# Mutating a nanobody against a ParE-like toxin domain

The target was a bacterial protein containing a ParE-like toxin domain, and the sequence used may cover just one domain of it. The site was a largely hydrophobic surface where helices meet β-strands, with charged and polar residues around its edge. All structures and binding effects described here were predicted by computation, not measured.

Target sequence: MKSETTEKFRLLFAAAPKDCQIRIRGAYRLWKKNPLHPSLRFKKVHPCLPIYSARVDLDWRAVGILEESTLIWFWVGPHQQYEALLKLLLNR

Starting nanobody (VHH, 122 residues): QVQLQESGGGSVQPGGSLTLSCAASGYNDDTFVMGWFRQAPGKENEGVAAILIVVNYATYADSVKGRFTISRDNAKDTVYLRMNSLKPEDTAIYYCASKGLTRGSPKTQTYWGQGTQVTVSS

In silico complex, binder last:
Amino acid sequence: MKSETTEKFRLLFAAAPKDCQIRIRGAYRLWKKNPLHPSLRFKKVHPCLPIYSARVDLDWRAVGILEESTLIWFWVGPHQQYEALLKLLLNR
Amino acid sequence: QVQLQESGGGSVQPGGSLTLSCAASGYNDDTFVMGWFRQAPGKENEGVAAILIVVNYATYADSVKGRFTISRDNAKDTVYLRMNSLKPEDTAIYYCASKGLTRGSPKTQTYWGQGTQVTVSS
């Protein structure tokens, strides 16, 4: 599965603590090798839109949208903000 | 503080077309969705169309699919709603909305425009 990042994702990555940045890179490498790896919990998280999440660590999640076999990562951050993002996307 | 300014409303005959604009100003770093809601007299506020701006992904209410198109000008913080094949049922005040995350908080933030009237009648 191909992937891209948005400018927003890259800004969020750059603002993350350095230890989180390391874990995000590690999660991405694992996802590229095996997106079905159990530690990633890679799954569709919206009932209608092709929006997926992956687990970075105990707290952090990454979110992307699938467009024509390419996953476009547009968000990464702590779990509480992840839950707010999902709620926002459902209540559009 | 985000400020939203709608324009493009007016009166048209059934089958006509209008294009609404929503210009955003102020701080937008945490905005993820922009969209249009409408409220007809005696009815509840209804979502019409929305765009996930970071990836330009559009969604629509079933009642407007195929007739309305939401789009975004990447060079300007402006979202458009192109409305074709208008019906009397589309008569409403149309509100632009901007939704995002609150910095440093698990809460969402919503900003609303003032509204623009669309009237479809003979």

Residues are numbered sequentially along each chain, not by an antibody scheme. In the starting model, the binder's CDR1 met target K8, W75, L85 and L88. CDR2 lay across target L49, P50, I65, F74 and L89, while CDR3 followed the helix bearing Q80, A84, L85 and L88. Each candidate was made from, and compared with, the parent sequence, meaning the best design up to that point.

## CDR1 and the tip of CDR3

The first candidate carried D30N, and the predicted outcome for binding was no change. Binder D30 only grazed target K8, as did the asparagine, so the negative charge apparently contributed little in this parent, which was kept.

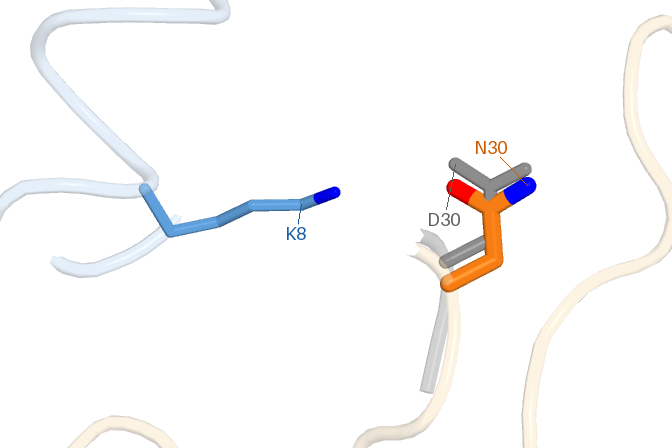
D30N beside target K8, with the old side chain in gray, the new one in orange and target residues in blue. These views use one predicted model apiece and draw its polar contacts as dashes; the text counts only contacts that most of the models share.

Modeling suggested that, upon P106A, the binder retained its affinity for the target. Alanine rested against target Q80 as proline had, implying that this CDR3 contact did not need the ring. The mutation was not adopted.

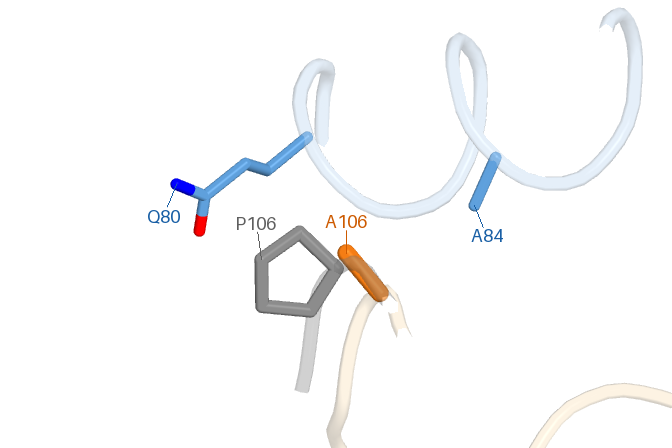
P106A with target Q80 and A84.

The F32Y mutation enhanced predicted affinity. In CDR1, phenylalanine had packed against target K8, W75 and L85, and tyrosine kept these neighbors while also reaching L88. The slightly longer aromatic side chain probably filled the space between the helices more completely. This candidate became the parent sequence.

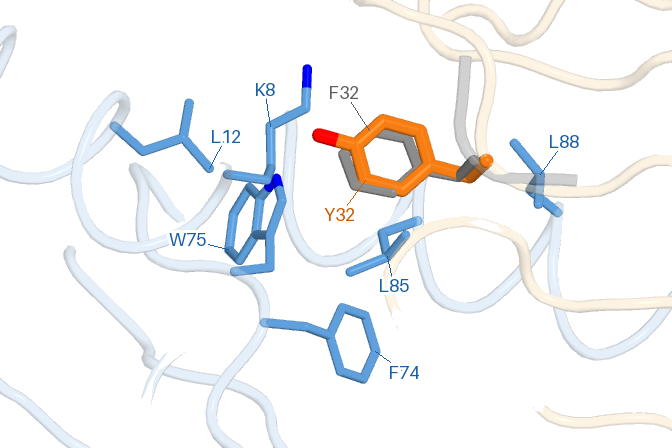
F32Y among target K8, L12, F74, W75, L85 and L88.

## The strand face and the adjoining helix

L52F and Y57K were introduced together in CDR2, and the predicted outcome was a decline in binding. Binder position 52 kept target L89 but traded F74 for L49. Lysine at 57 kept I65 and formed a salt bridge with target E67, but lost the tyrosine's contact with P50. An exposed ion pair may have been poor compensation for the altered packing, and the pair was dropped.

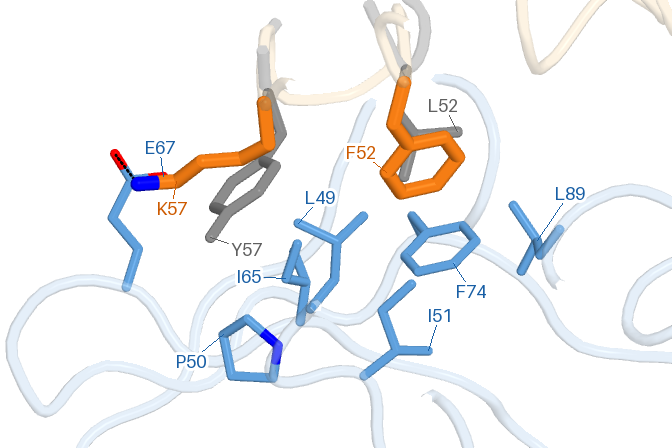
L52F and Y57K with target L49, P50, I65, E67, F74 and L89.

Modeling suggested that, upon L101Y and G104S, the binder lost much of its affinity. Tyrosine kept the leucine's contacts with target A84 and L85, added Q81 and W75, and hydrogen-bonded to W75. Serine lost the glycine's faint touch on Q81. These contacts did not explain the loss, although a bulkier ring or the removal of a flexible glycine could have strained CDR3. Neither mutation was kept.

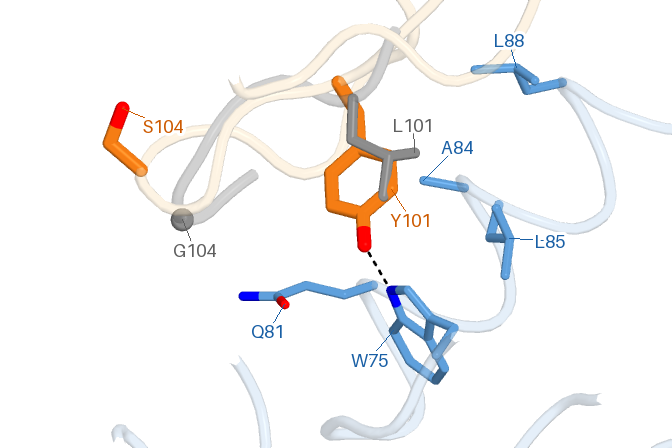
L101Y and G104S near target W75, Q81, A84, L85 and L88.

The D29E and V55I mutations sharply reduced predicted affinity and were discarded. Binder D29 had made a backbone hydrogen bond to target K8, whereas glutamate held no stable contact. Isoleucine sat against target I65 and F74 just as valine had. The visible loss was therefore in CDR1, though crowding at 55 could not be excluded.

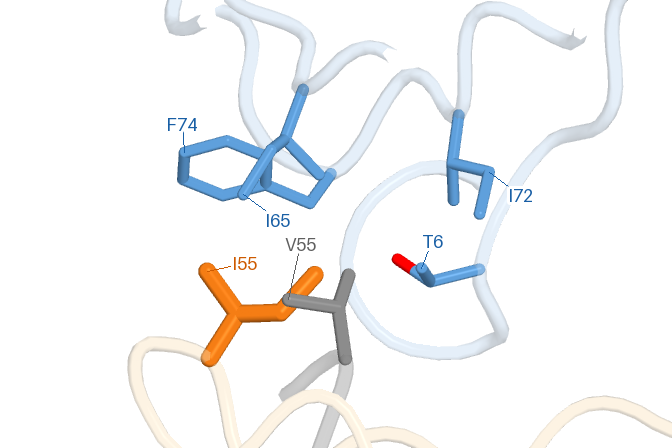
V55I with target T6, I65, I72 and F74.

The next candidate carried R103E, with no predicted change in binding. The arginine had no lasting target contact, and glutamate merely brushed target Q81. This CDR3 position seemed exposed enough to tolerate a charge reversal, and the parent sequence stayed.

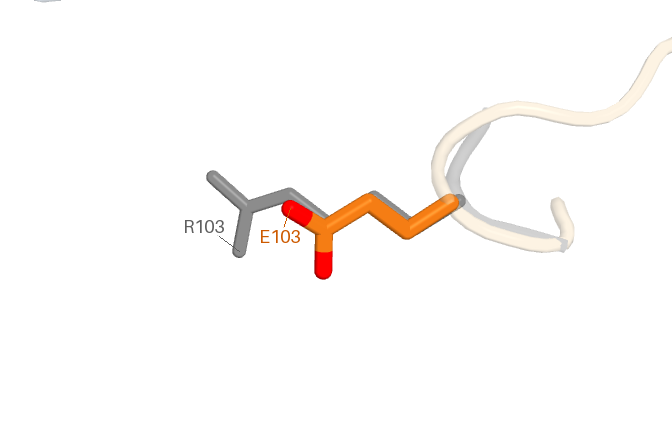
R103E, with no target residue close enough to be drawn.

Modeling suggested that, upon V33L, Y57F and L101M, the binder suffered a large loss of affinity. In the parent, V33 had touched target L88, Y57 had covered P50, I65 and E67, and L101 had met A84 and L85. The candidate could not be placed reliably on the target, so no single cause could be identified, and it was dropped. Conservative mutations were not necessarily harmless in combination.

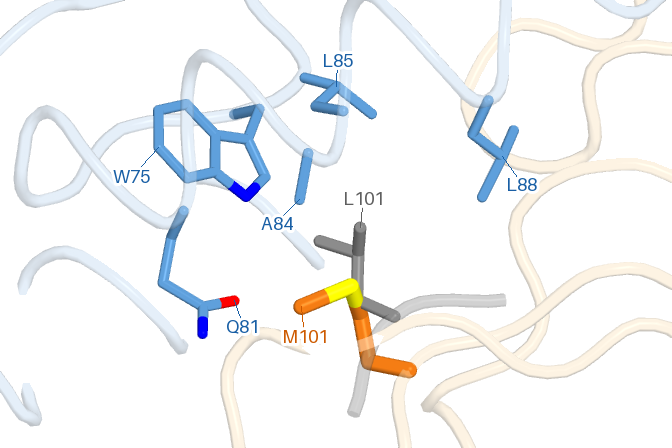
L101M, overlaid on the parent's pose, with target W75, Q81, A84, L85 and L88.

## Around target L88 and K8

The L52I, K99R and P106A mutations together enhanced predicted affinity, giving a new parent sequence. Binder K99 had packed on target L88 and hydrogen-bonded to the N91 backbone, but lay near the like charge of R92. Arginine kept the packing and instead bonded to the backbones of L88 and R92, a role that suits its guanidinium group.

Meanwhile, I52 kept target L89 but gave up F74, A106 settled against Q80, and binder R103 gained contact with target L12. Since P106A alone had been neutral, the other two mutations were likelier sources of the gain, but neither was isolated.

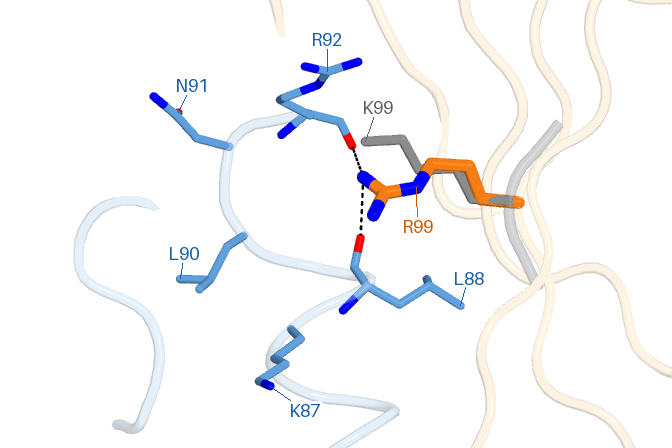
K99R with target K87, L88, L90, N91 and R92.

D29V, Y57T and S105N came next, and the predicted outcome was a steep decline. V29 lost the backbone bond to target K8, the short T57 lost the tyrosine's contacts with P50, I65 and E67, and N105 no longer grazed Q81. The binder shifted, separating Y32 from target L88, L101 from A84 and R103 from L12. Weakening CDR1 and CDR2 at once probably unsettled the whole interface, and the parent was kept.

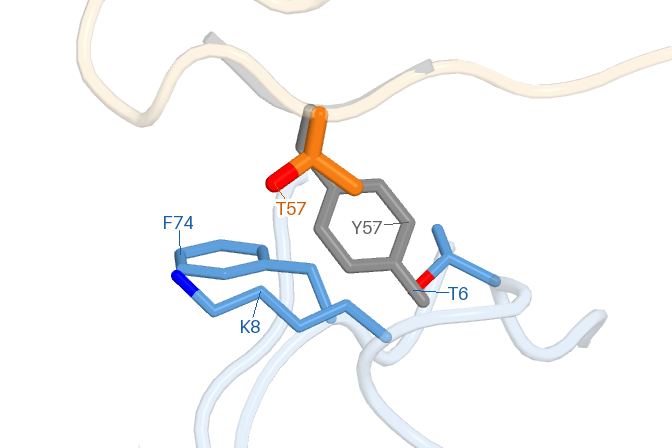
Y57T in superposed models, with target T6, K8 and F74.

Modeling suggested that, upon D30N and G100L, the binder retained its affinity. Position 30 still only skimmed target K8, and leucine at 100 touched L88 as lightly as glycine had. The added hydrophobic bulk found no real packing partner, and the mutations were not carried forward.

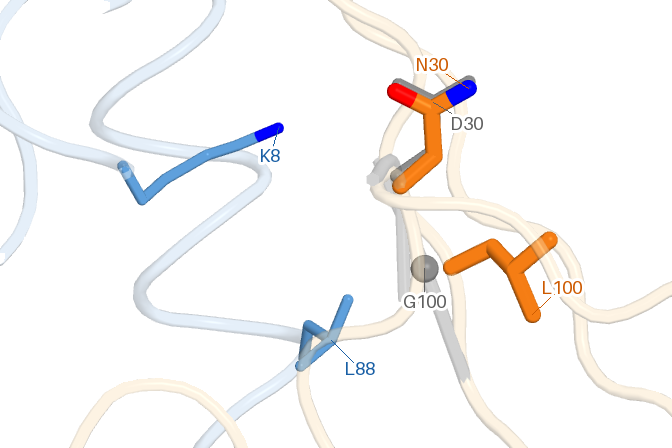
D30N and G100L with target K8 and L88.

The V54P and G100V mutations enhanced predicted affinity, and both entered the parent sequence. Proline packed on target K8 and F74 as valine had, and V100 remained at the fringe of L88. The new interaction lay elsewhere, in a salt bridge from binder D30 to target K8. Proline or the branched valine may have restrained the loops in a favorable shape, but their separate contributions were unknown.

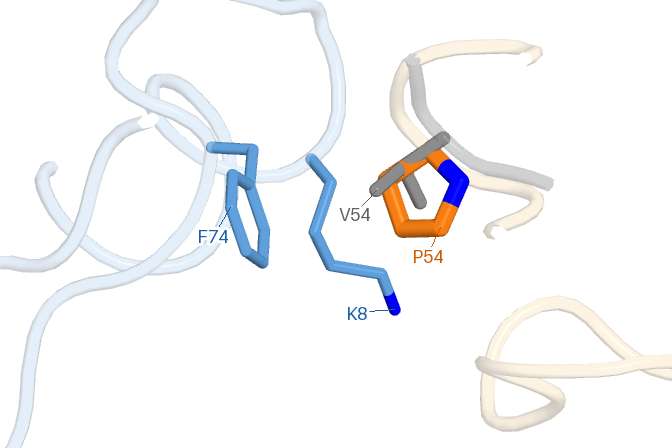
V54P with target K8 and F74.

A58T was then introduced in CDR2, and predicted binding was unchanged. Neither alanine nor threonine engaged the target steadily, so the added hydroxyl apparently had nothing to offer the interface. The parent sequence stayed.

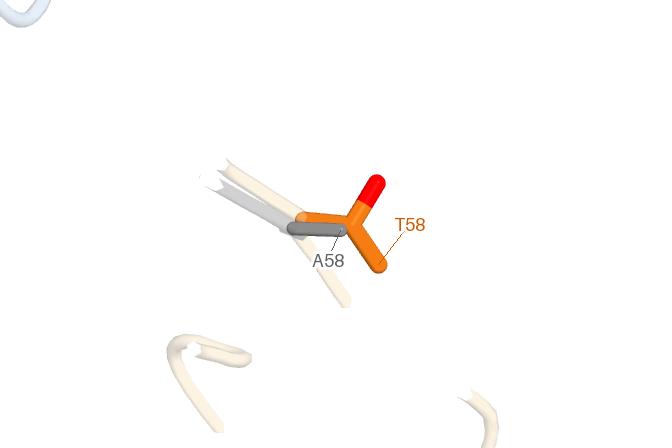
A58T, with no target residue close enough to be drawn.

## The hydrophobic center and its borders

Modeling suggested that, upon Y32Q, Y57H and A106G, the binder lost much of its affinity. The parent's Y32 had packed among target K8, W75, L85 and L88, with Y57 on P50 and I65, and A106 on Q80. No dependable binding position emerged for the candidate, which was dropped. Replacing both tyrosines with smaller, more polar residues plausibly removed too much nonpolar surface.

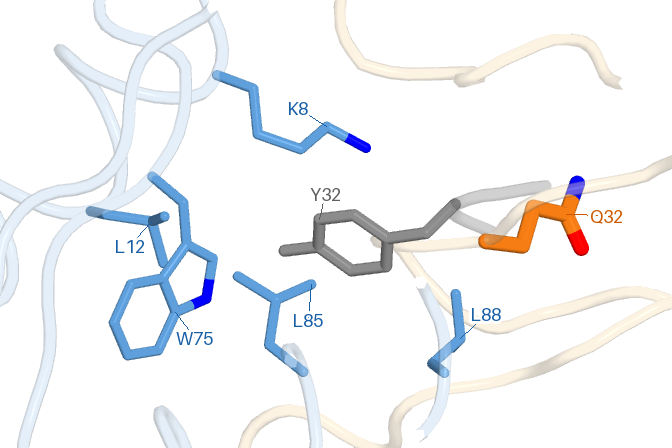
Y32Q with target K8, L12, W75, L85 and L88.

The P54L, R99M and L101Q mutations reduced predicted affinity and were not kept. Leucine at 54 held target K8 but lost F74, while methionine at 99 spread from L88 onto A84 and L85. Glutamine at 101 left L85 for L11 and L12, hydrogen-bonding to the L11 backbone. As the binder shifted, Y32 exchanged target L85 and L88 for L12 and a bond to the K8 backbone, V33 gained L85, and V55 lost F74. The new contacts apparently did not repay the disruption of the original packing.

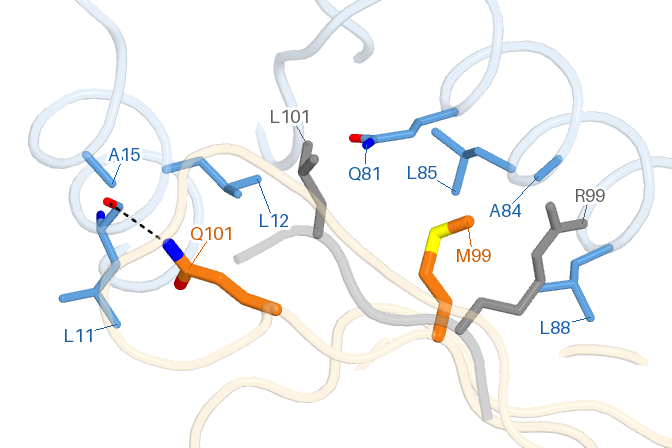
R99M and L101Q in superposed models, with target L11, L12, A84, L85 and L88.

Another candidate combined V55P, R99L and T108N, and the predicted outcome was a large decline. Proline at 55 lost target I65 and F74, although leucine at 99 added L89 to L88. Asparagine at 108 gave up the threonine's packing on A84 and L88 and only brushed W75 and L85. The binder moved, making some new contacts but pulling Y32 and V33 off target L88, and I52 off L89. Small branched side chains at 55 and 108 may have helped hold the arrangement together, and the parent was retained.

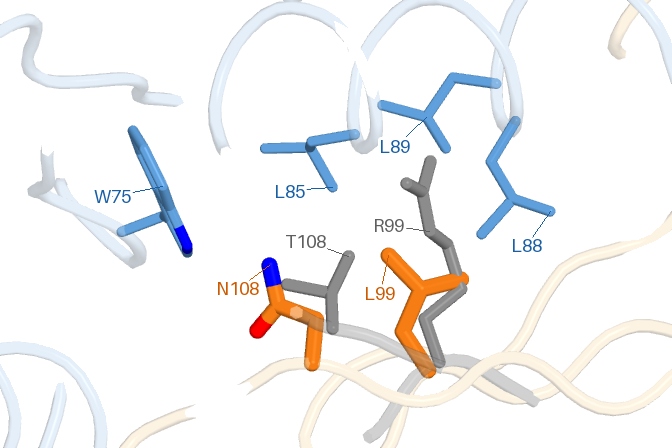
R99L and T108N in superposed models, with target W75, L85, L88 and L89.

Modeling suggested that, upon L101W, the binder lost affinity. Leucine had rested on target L85, whereas tryptophan lay against L12, W75 and Q81. Binder R103 gained target A15 and G104 made a backbone bond to Q81, but the salt bridge from D30 to target K8 disappeared. The large ring seemed to rearrange its surroundings instead of improving the fit, so leucine stayed.

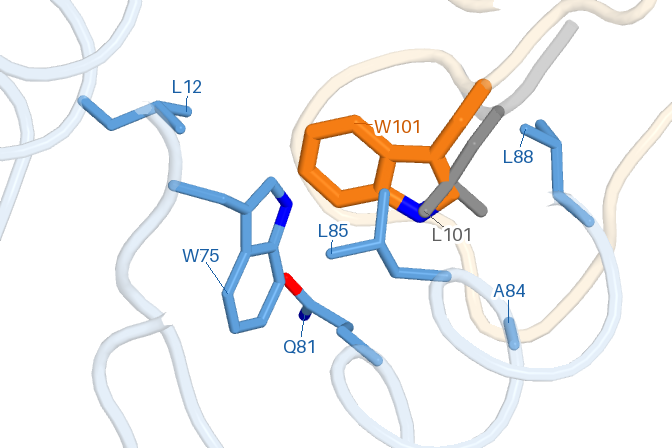
L101W with target L12, W75, Q81, A84, L85 and L88.

The D29W, V55Y and Y57I mutations greatly reduced predicted affinity and were discarded. They replaced the residue whose backbone bond held target K8, the valine on I65 and F74, and the tyrosine on P50 and I65. The modeled placement was too uncertain to reveal new contacts, though crowding by the two added aromatic side chains was one possible cause.

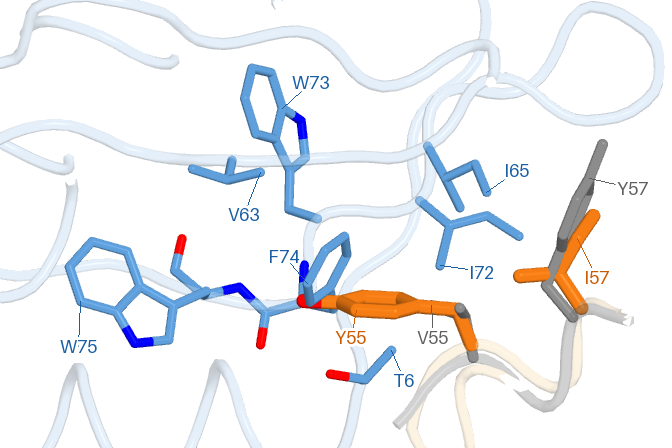
V55Y and Y57I, overlaid on the parent's pose, with target T6, I65, I72, F74 and W75.

D30N was paired with Y57L, and the predicted outcome was a decline. Unlike in earlier parents, D30 now formed a salt bridge with target K8, which asparagine reduced to a glancing contact. Leucine at 57 kept I65 but exchanged P50 for L49. New hydrogen bonds from binder Y32 to target W75 and from the G104 backbone to Q81 did not compensate, and the parent was kept. A once-neutral mutation may have become costly as its surroundings changed, although Y57L could equally have been responsible.

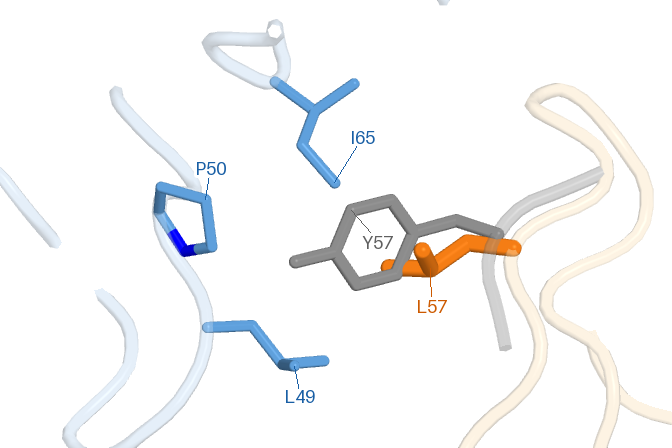
Y57L with target L49, P50 and I65.

## What the target asks of a binder

The best design carried F32Y, L52I, V54P, K99R, G100V and P106A. It was predicted to bind far better than the starting nanobody, with a confidently modeled interface.

Final sequence: QVQLQESGGGSVQPGGSLTLSCAASGYNDDTYVMGWFRQAPGKENEGVAAIIIPVNYATYADSVKGRFTISRDNAKDTVYLRMNSLKPEDTAIYYCASRVLTRGSAKTQTYWGQGTQVTVSS

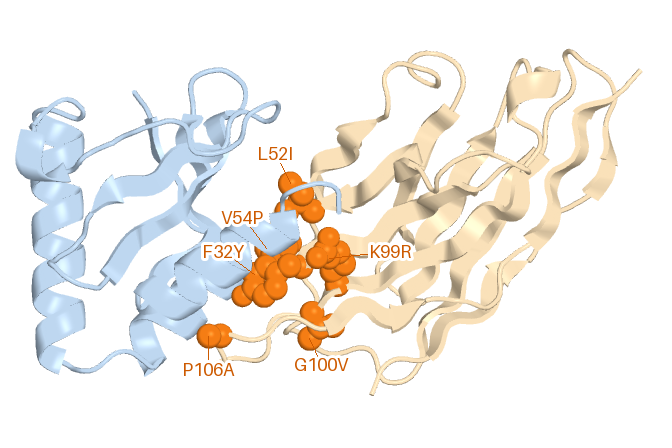
The whole final complex, with the target in pale blue, the binder in pale orange and side chains that differ from the start as orange spheres.

The predictions favored close nonpolar packing over the target's W75, L85 and L88. Tyrosine at binder position 32 was the only mutation shown to help on its own, and it was supported by V33, R99, L101 and T108. Across the strands and neighboring surface, the favored design placed compact residues at 52, 54 and 55 against target L89, F74 and I65, with tyrosine at 57 covering P50 and I65. At the edge, target K8 was held by aspartates at 29 and 30, through a backbone hydrogen bond and a salt bridge. Binder positions 58, 100, 103 and 106 appeared more tolerant in the parents where they were tested.

The predictions argued against large aromatics at 101 and against replacing D29, V55 or Y57. Every candidate that altered one of those three fared worse, although always with other mutations present. Extra hydrogen bonds or salt bridges were not enough when the existing packing was disturbed.